User: The target is chloramphenicol acetyltransferase, the bacterial enzyme that inactivates chloramphenicol, and the binder is a 70-residue helical minibinder.

Target sequence: MKKININQWKRKQTFDFYKNMDIPRYQVTVDLDVSGFYAYVKKNKLSFYFSFMWLVLKELNQIENFKYRFIEGEPYIFDVVSPSFTDKVEDGDTFKIVNTPYIDDIHKFQESAIKKSNDQGNVFINLDDEVRQDLVYITTFPWAKFTHASHPTNLDSKDAIPRIGWAKFEKIGHQMMMPFTIEVHHAFVDGFHVGKLINAIENTLKEY

Starting binder sequence: SRRRERVRFLVNRVEELIGEVIAFGQRGKLEELREILRELRDRARGDREAFRRVEQLLRLVESQIRRARQ

This is the structural model for those sequences.
Amino acid sequence: MKKININQWKRKQTFDFYKNMDIPRYQVTVDLDVSGFYAYVKKNKLSFYFSFMWLVLKELNQIENFKYRFIEGEPYIFDVVSPSFTDKVEDGDTFKIVNTPYIDDIHKFQESAIKKSNDQGNVFINLDDEVRQDLVYITTFPWAKFTHASHPTNLDSKDAIPRIGWAKFEKIGHQMMMPFTIEVHHAFVDGFHVGKLINAIENTLKEY
Amino acid sequence: SRRRERVRFLVNRVEELIGEVIAFGQRGKLEELREILRELRDRARGDREAFRRVEQLLRLVESQIRRARQ
């Protein structure tokens, strides 16, 4: 990680305004057409969960704004951020927290993520791993279709880890529509950057 | 200190996860959360505020375990 020189940072004024705001995180929810991507994933015998997680992390890692964190109240940037995800294995019905390195290869990433989850067994969380600041939190809501859901969250105004989730998708004819949500810290991420991420995800989804 | 910051970060994160476990009906994880909170209590020694927060969370989780057995 690298410390940001605030006095030379073009975000200095925006950062200073939001860094002490009581509720500085905001959330955006959109619907994504995952039809082509879902078909690709099935054809290649990949997990949709890990494949879509990979796609999101791939695009998120291309935008500096999602890689800023507070370290001892100061802004730092990480080179790569990696997912900390809930394991939603249907036949196991296991809710545990697993983190795995981002790998710029969809097959290797899925293999690594599955191995990490299996190696963790019934351990709910590894605290030494979860203390890392180069994480992005991934949670899904597989029980129902909804247009918006919120989850319990802490009020630490210096918690800038992005929180990402998606819900059960719906097949309407040949279209698979899936709600997608992201929560970010406004000291680091403006609506423009969220829009840039969402557009990049949509464009990449269309390539499958 | 950096150590205190890390412990307080973990307490905040675990509190968030407890809320998710309760909200989404994953009561089978409550005993594991209790053990995690006991570990965090040990790490919070010397930080009176964090220690007290962990004790409160322990009481909540233990209450939820007791209800699940009834």
């Amino acid at each position: 990680m690298k410390k940001i020189n605030i006095n030379q940072w073009k975000r200095k004024q925006t950062f200073d305004f939001y860094k002490n705001m009581d509720i500085p995180r905001y959330q955006v929810t959109v619907d994504l057409d995952v039809s082509g991507f879902y078909a690709y994933v099935k054809k290649n015998k990949l997990s949709f969960y890990f494949s879509f997680m990979w796609l999101v992390l791939k695009e998120l890692n291309q935008i500096e704004n999602f890689k800023y964190r507070f370290i001892e109240g100061e802004p730092y940037i990480f080179d790569v951020v990696s997912p900390s995800f809930t394991d939603k294995v249907e036949d196991g019905d296991t809710f545990k927290i697993v983190n795995t390195p981002y790998i710029d290869d969809i097959h290797k990433f899925q293999e690594s993520a599955i191995k990490k989850s299996n190696d963790q067994g019934n351990v709910f969380i590894n605290l030494d791993d979860e203390v890392r600041q180069d994480l992005v939190y991934i949670t899904t809501f597989p029980w129902a279709k909804f247009t918006h859901a919120s989850h319990p969250t802490n009020l630490d105004s210096k918690d800038a880890i992005p929180r990402i989730g998606w819900a059960k998708f719906e097949k309407i004819g040949h279209q698979m529509m899936m709600p997608f949500t992201i929560e970010v810290h406004h000291a680091f991420v403006d609506g423009f950057h969220v829009g840039k991420l969402i557009n990049a995800i949509e464009n990449t989804l269309k390539e499958y | 200190s950096r150590r205190r910051e890390r412990v307080r970060f973990l307490v905040n994160r675990v509190e968030e996860l407890i809320g998710e476990v309760i909200a989404f009906g994953q009561r089978g994880k409550l005993e594991e959360l209790r053990e995690i909170l006991r570990e965090l209590r040990d790490r919070a020694r010397g930080d009176r505020e964090a220690f007290r927060r962990v004790e409160q969370l322990l009481r909540l989780v233990e209450s939820q375990i007791r209800r699940a057995r009834q």

What is the site like?

Reply: On the target, it includes strands bearing F95, I97 and Y137, a helix bearing L127, E130 and V131, and loops bearing E72, T94, F124 and N154, so hydrophobic and polar groups are mixed. Every structure and outcome here is a computed prediction, untested by experiment. Each trial makes replacements in the parent, meaning the best design so far.

User: In the starting binder, R13 lies against target Y137 and E130, forming a salt bridge with the latter, and K29 touches target T94 and F124. Is R13->Q with K29->R bad news for binding?

Reply: Yes, it is predicted to be bad news, so the parent stays. Binder Q13 keeps target Y137 but loses E130, and binder R29 keeps target T94 but loses F124. Neutral glutamine cannot form the salt bridge, which is a plausible cost, though either replacement could be responsible.

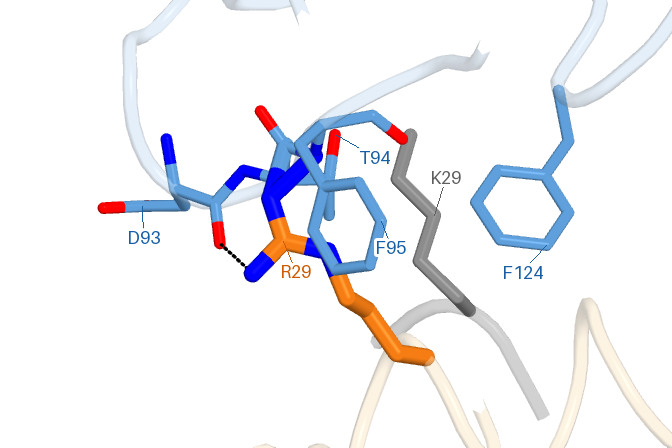
Binder K29->R near target T94, F95 and F124, with the old side chain in gray, the new one in orange and target residues in blue. Throughout, dashed lines are the polar contacts of just the one model drawn; the text counts only contacts that most of the models share.

User: Binder F9 rests against target V131, Q133 and I161, and binder E39 against target L127. Tell me what F9->H with E39->L does to affinity.

Reply: It raises predicted affinity, and both replacements enter the parent. Binder H9 still meets target V131 and I161, while binder L39 only grazes target L127. Binder R2 and E5 also gain contact with target I71. A smaller, more polar ring may suit the partly polar surroundings of position 9, but the two effects cannot be separated.

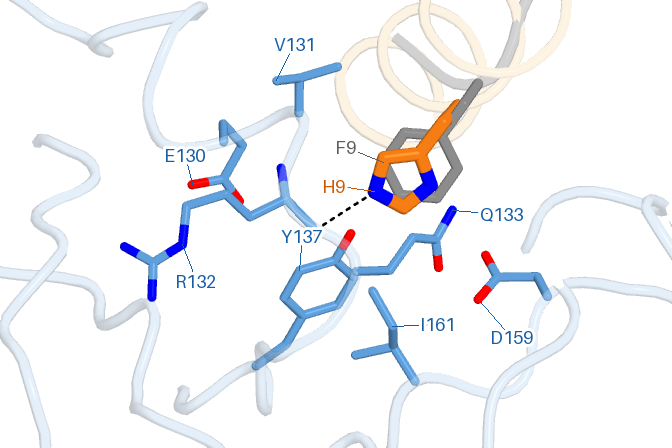
Binder F9->H near target V131, Q133 and I161.

User: Binder E5 touches target I71 and E72 and hydrogen-bonds to the E72 backbone. Binder I36 sits against target F124, I125 and L127. Is the variant with E5->R and I36->M better, worse or the same as the parent?

Reply: Far worse in predicted binding, and it is dropped. The binder can no longer be placed reliably on the target, so there are no new contacts to interpret. Reversing a charge, or trading a branched side chain for a longer, flexible one, could each disturb the fit.

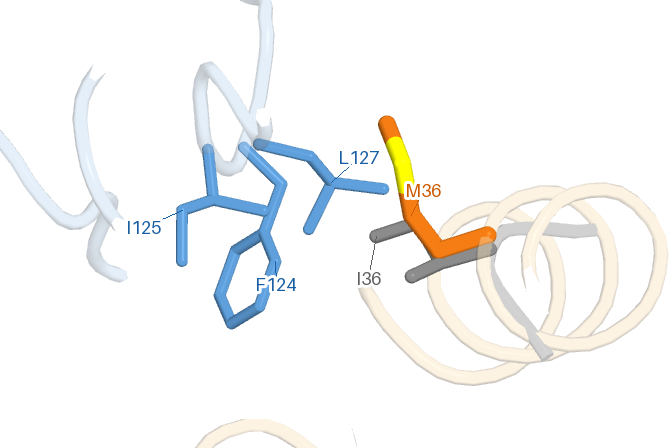
Binder I36->M near target F124, I125 and L127.

User: Binder E5 still has that backbone hydrogen bond, and Q26, in a binder loop, leans on target F95. State whether E5->S with Q26->A is favourable or unfavourable for binding.

Reply: Unfavourable, according to the prediction, so neither is kept. Binder S5 hardly reaches target E72, whereas binder A26 touches target T94 and F95. Binder R2 gains a salt bridge to target E72 but loses I71. Serine may be too short to make the glutamate's hydrogen bond, although this pair alone cannot assign the blame.

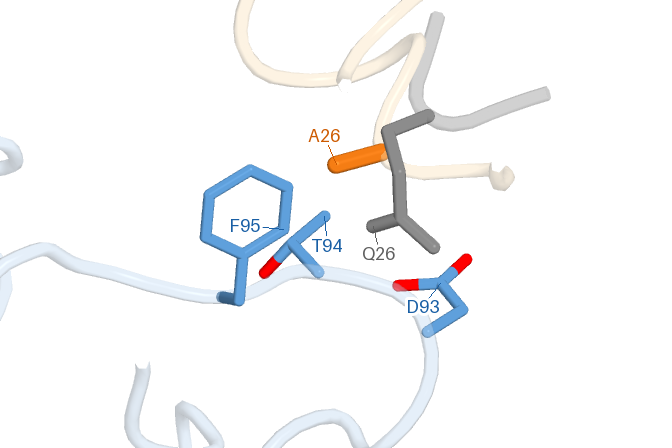
Binder Q26->A near target D93, T94 and F95.

User: L10, on the binder's first helix, nestles against target L127, E130 and V131. Is L10->K bad news for binding?

Reply: Yes, modelled binding is worse, and the parent keeps leucine. Binder K10 still touches target L127 and V131 and adds a salt bridge to D128. However, binder R13 packs less against target E130, and binder I36 loses target I125. The new charge pair probably fails to repay the cost of putting a charged group beside hydrophobic side chains.

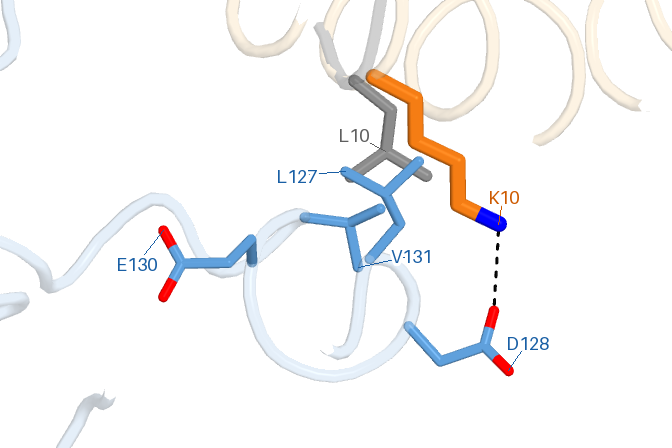
Binder L10->K near target L127, D128, E130 and V131.

User: Binder E20 only brushes target F95, T139 and H151. Tell me what E20->D does to affinity when combined with the same L10->K beside the target helix.

Reply: The pair lowers predicted affinity sharply and is discarded. Binder K10 again pairs with target D128, and binder D20 makes only a faint contact with target P152. Since the loss exceeds that of L10->K alone, aspartate seems to add harm in this background. Such light contacts do not explain why.

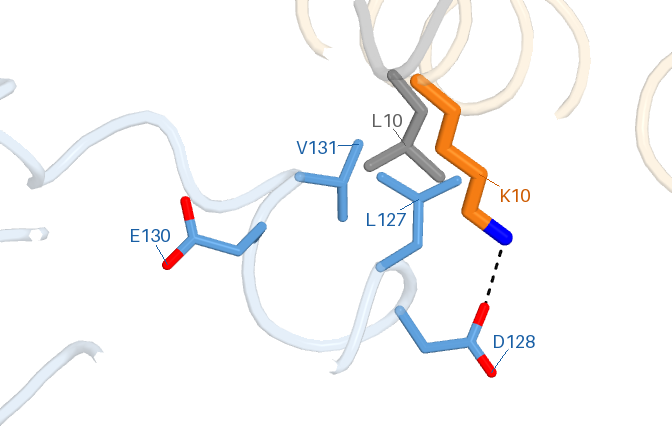
Binder L10->K, made alongside E20->D, near target L127, D128, E130 and V131.

User: Binder R6 touches target V131, and binder E20 has the same light contacts. Is the variant with R6->E and E20->M better, worse or the same as the parent?

Reply: About the same in predicted binding, so the parent stands. Binder E6 keeps target V131, and binder M20 settles against target F95. Both positions may be fairly tolerant, with the contact at position 6 relying on side-chain carbons more than charge, or a gain and a loss may cancel.

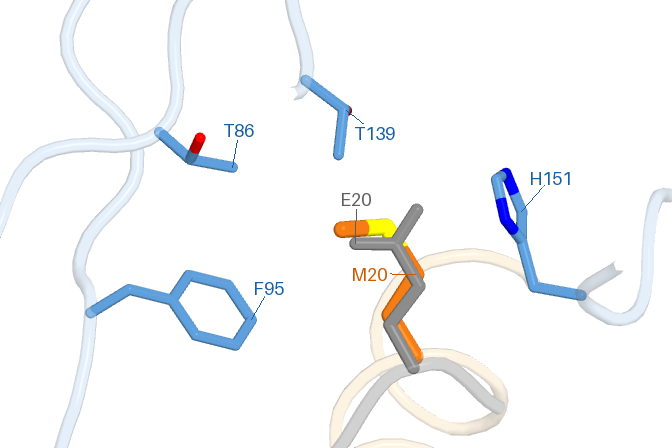
Binder E20->M near target T86, F95, T139 and H151.

User: In this parent, binder R13 hydrogen-bonds to target S84, besides touching Y137 and forming its salt bridge with E130. State whether R13->V is favourable or unfavourable.

Reply: Strongly unfavourable for predicted binding, so arginine stays. No dependable bound arrangement emerges. Valine is short and nonpolar, so it presumably supplies neither the reach nor the polar bonds. As a lone replacement, it shows that position 13 matters in its own right.

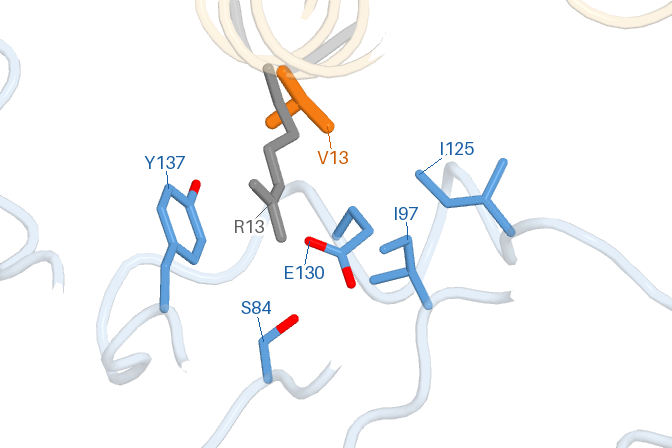
Binder R13->V near target S84, E130 and Y137.

User: Binder L10 contacts target L127, E130 and V131, binder E20 skims target F95, T139 and H151, and binder V21 rests on target F95. Are L10->F, E20->L and V21->S together bad news for binding?

Reply: Yes, very bad news in the prediction, and none is kept. Binder F10 touches target L127 and V131, binder L20 meets target T139, and binder S21 scarcely reaches target F95. Binder E16 also loses its hydrogen bond to the target N154 backbone. Extra bulk at position 10 or lost hydrophobic contact at 21 could be responsible, but no replacement is isolated.

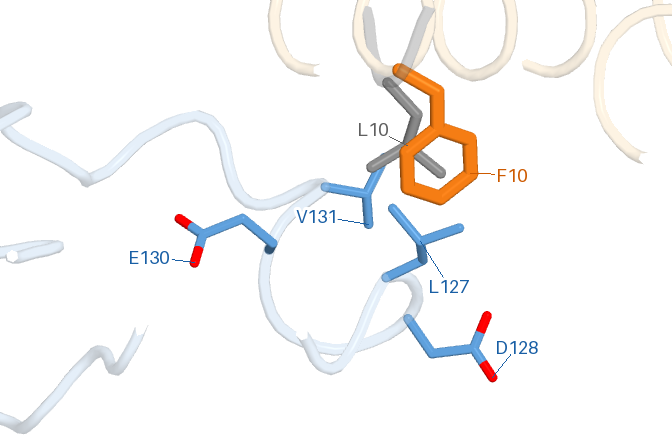
Binder L10->F near target L127, E130 and V131.

User: Binder R13 still engages target S84, E130 and Y137. Tell me what R13->Y does to affinity.

Reply: It greatly lowers computed affinity, leaving the parent unchanged. Binder Y13 hydrogen-bonds to the backbones of target S84 and I138 and lies against I97 and Y137, but the salt bridge is gone and the binder shifts. Glutamine, valine and tyrosine all lack arginine's charge, suggesting that this spot needs a long, positive side chain.

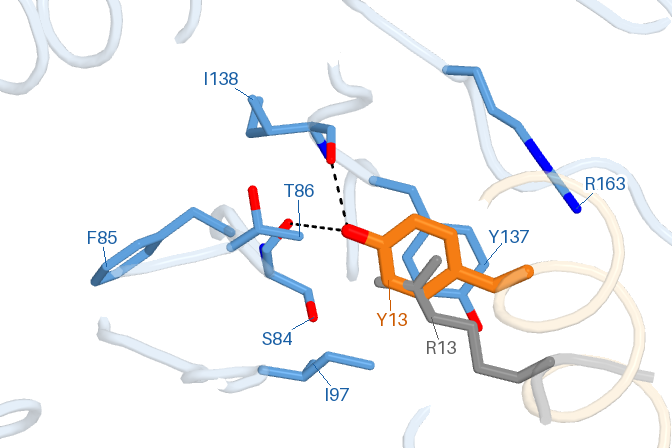
Binder R13->Y near target S84, I97, Y137 and I138.

User: Binder Q26 touches target F95, while R48, in the binder's third helix, has no lasting target contact. Is the variant with Q26->A and R48->P better, worse or the same as the parent?

Reply: About the same in modelled binding, and it is not carried forward. Binder A26 again touches target T94 and F95, and binder P48 makes no consistent contact. This points toward E5->S as the earlier problem, though Q26->A is not tested alone. Proline generally disrupts helices, so this says little about whether folding would suffer.

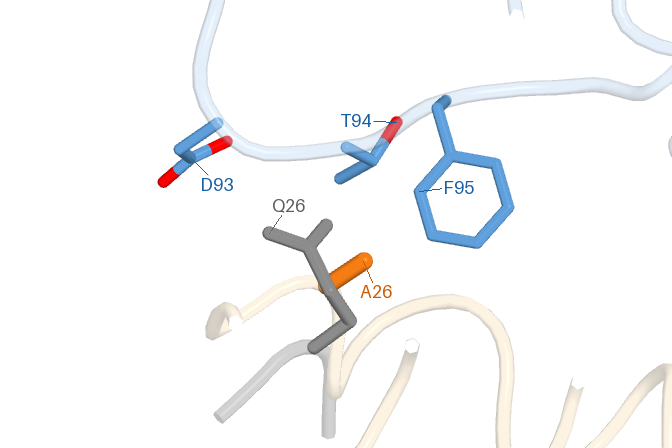
Binder Q26->A, made alongside R48->P, near target D93, T94 and F95.

User: F24, late in the binder's first helix, lies against target F141 and W143. State whether F24->Q is favourable or unfavourable.

Reply: Favourable for predicted binding, and it joins the parent. Binder Q24 touches target F95 instead. Binder E20 now also rests on that ring, binder Q26 hydrogen-bonds to the F95 backbone, and binder E32 regains target F124. Giving up an aromatic contact may let the neighbouring residues settle more closely around target F95.

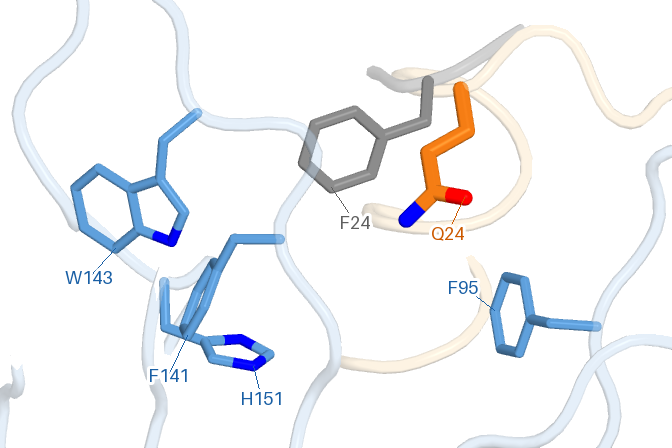
Binder F24->Q near target F95, F141 and W143.

User: Binder E20 now touches target F95 and hydrogen-bonds to H151, and binder K29 touches target T94 and F124. Is E20->R with K29->W bad news for binding?

Reply: No, it is predicted to be good news, and both are kept. Binder R20 retains target F95 and hydrogen-bonds to T139. Binder W29 spreads across target V89, F95, N122, V123 and F124 and hydrogen-bonds to the F95 backbone. Tryptophan's broad ring and NH donor seem well suited to this largely hydrophobic patch, although arginine may share the credit.

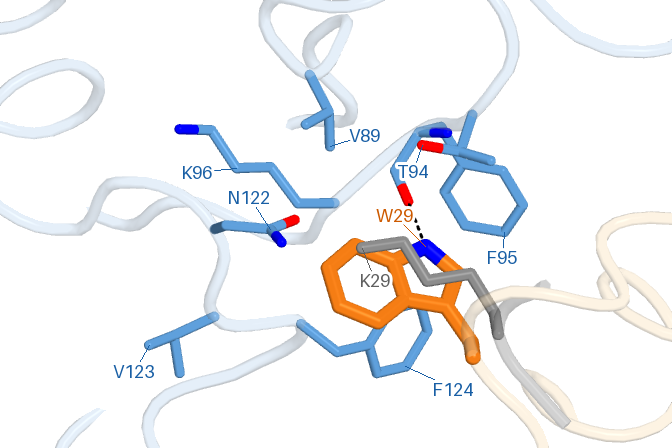
Binder K29->W near target V89, F95, N122, V123 and F124.

User: R53, in the binder's third helix, just grazes target N154. Tell me what R53->I does to affinity.

Reply: It lowers expected affinity, so arginine remains. Binder I53 touches target T153 and L155, while binder R8 and N12 gain contacts with target L155 and D156, respectively. These added contacts do not explain the loss, and they show that more contact need not mean a better design.

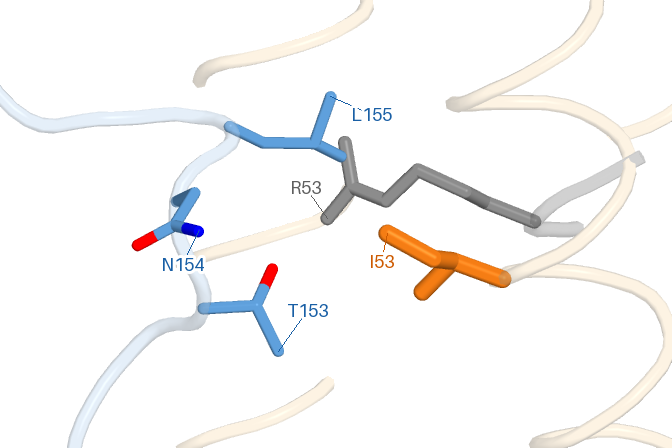
Binder R53->I near target T153, N154 and L155.

User: In the binder's second helix, R27 and G28 make no persistent target contact, and L39 only brushes target L127. Is the variant with R27->N, G28->V and L39->Y better, worse or the same as the parent?

Reply: Better in predicted binding, and all three are carried forward. Binder V28 meets target T94, binder Y39 lies against target L127, and binder N27 has no regular partner. Binder Q24 also reaches target W143. The larger side chains at 28 and 39 plausibly extend the interface, but their individual contributions are unknown.

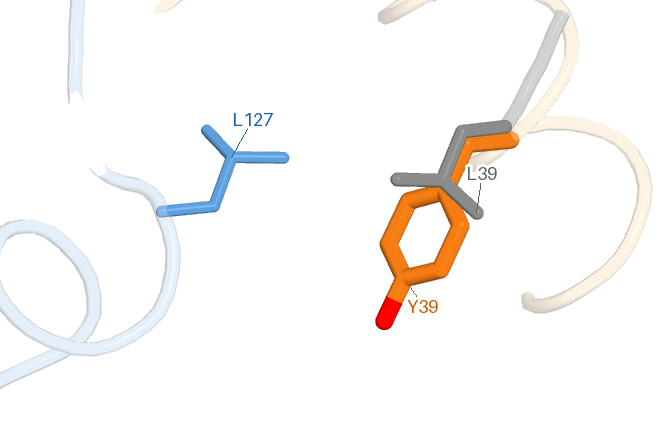
Binder L39->Y near target L127.

User: Which design is best overall?

Reply: That latest variant, which is predicted to bind far better than the start. Relative to the starting binder, it carries F9->H, E20->R, F24->Q, R27->N, G28->V, K29->W and E39->Y.

Final binder sequence: SRRRERVRHLVNRVEELIGRVIAQGQNVWLEELREILRYLRDRARGDREAFRRVEQLLRLVESQIRRARQ

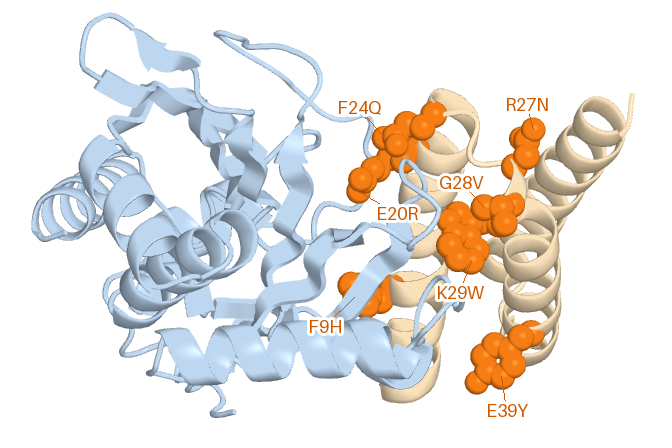
The final complex, with the target in pale blue, the binder in pale orange and side chains that differ from the start as orange spheres.

User: What does this target want from a binder?

Reply: Along the binder's first helix, the predictions most clearly favour arginine at 13, paired with target E130 and lying against Y137. They favour leucine at 10 against target L127 and V131, and probably glutamate at 5 for the target E72 backbone. In the best design, binder H9 hydrogen-bonds to target Q133, and binder E16, never varied, pairs with target R163.

Around target F95 and F124, they favour hydrophobic packing supported by hydrogen bonds. Binder L17, V21 and L33 supply packing, and glutamine at 24 does better than phenylalanine. Binder R20, V28 and W29 belong to improving combinations, as does Y39, which joins I36 against target L127.

The predictions argue against removing the arginine at binder position 13, placing lysine at 10 or placing isoleucine at 53. With less certainty, because they come in combinations, they also disfavour serine or arginine at 5, phenylalanine at 10, aspartate at 20, serine at 21 and methionine at 36.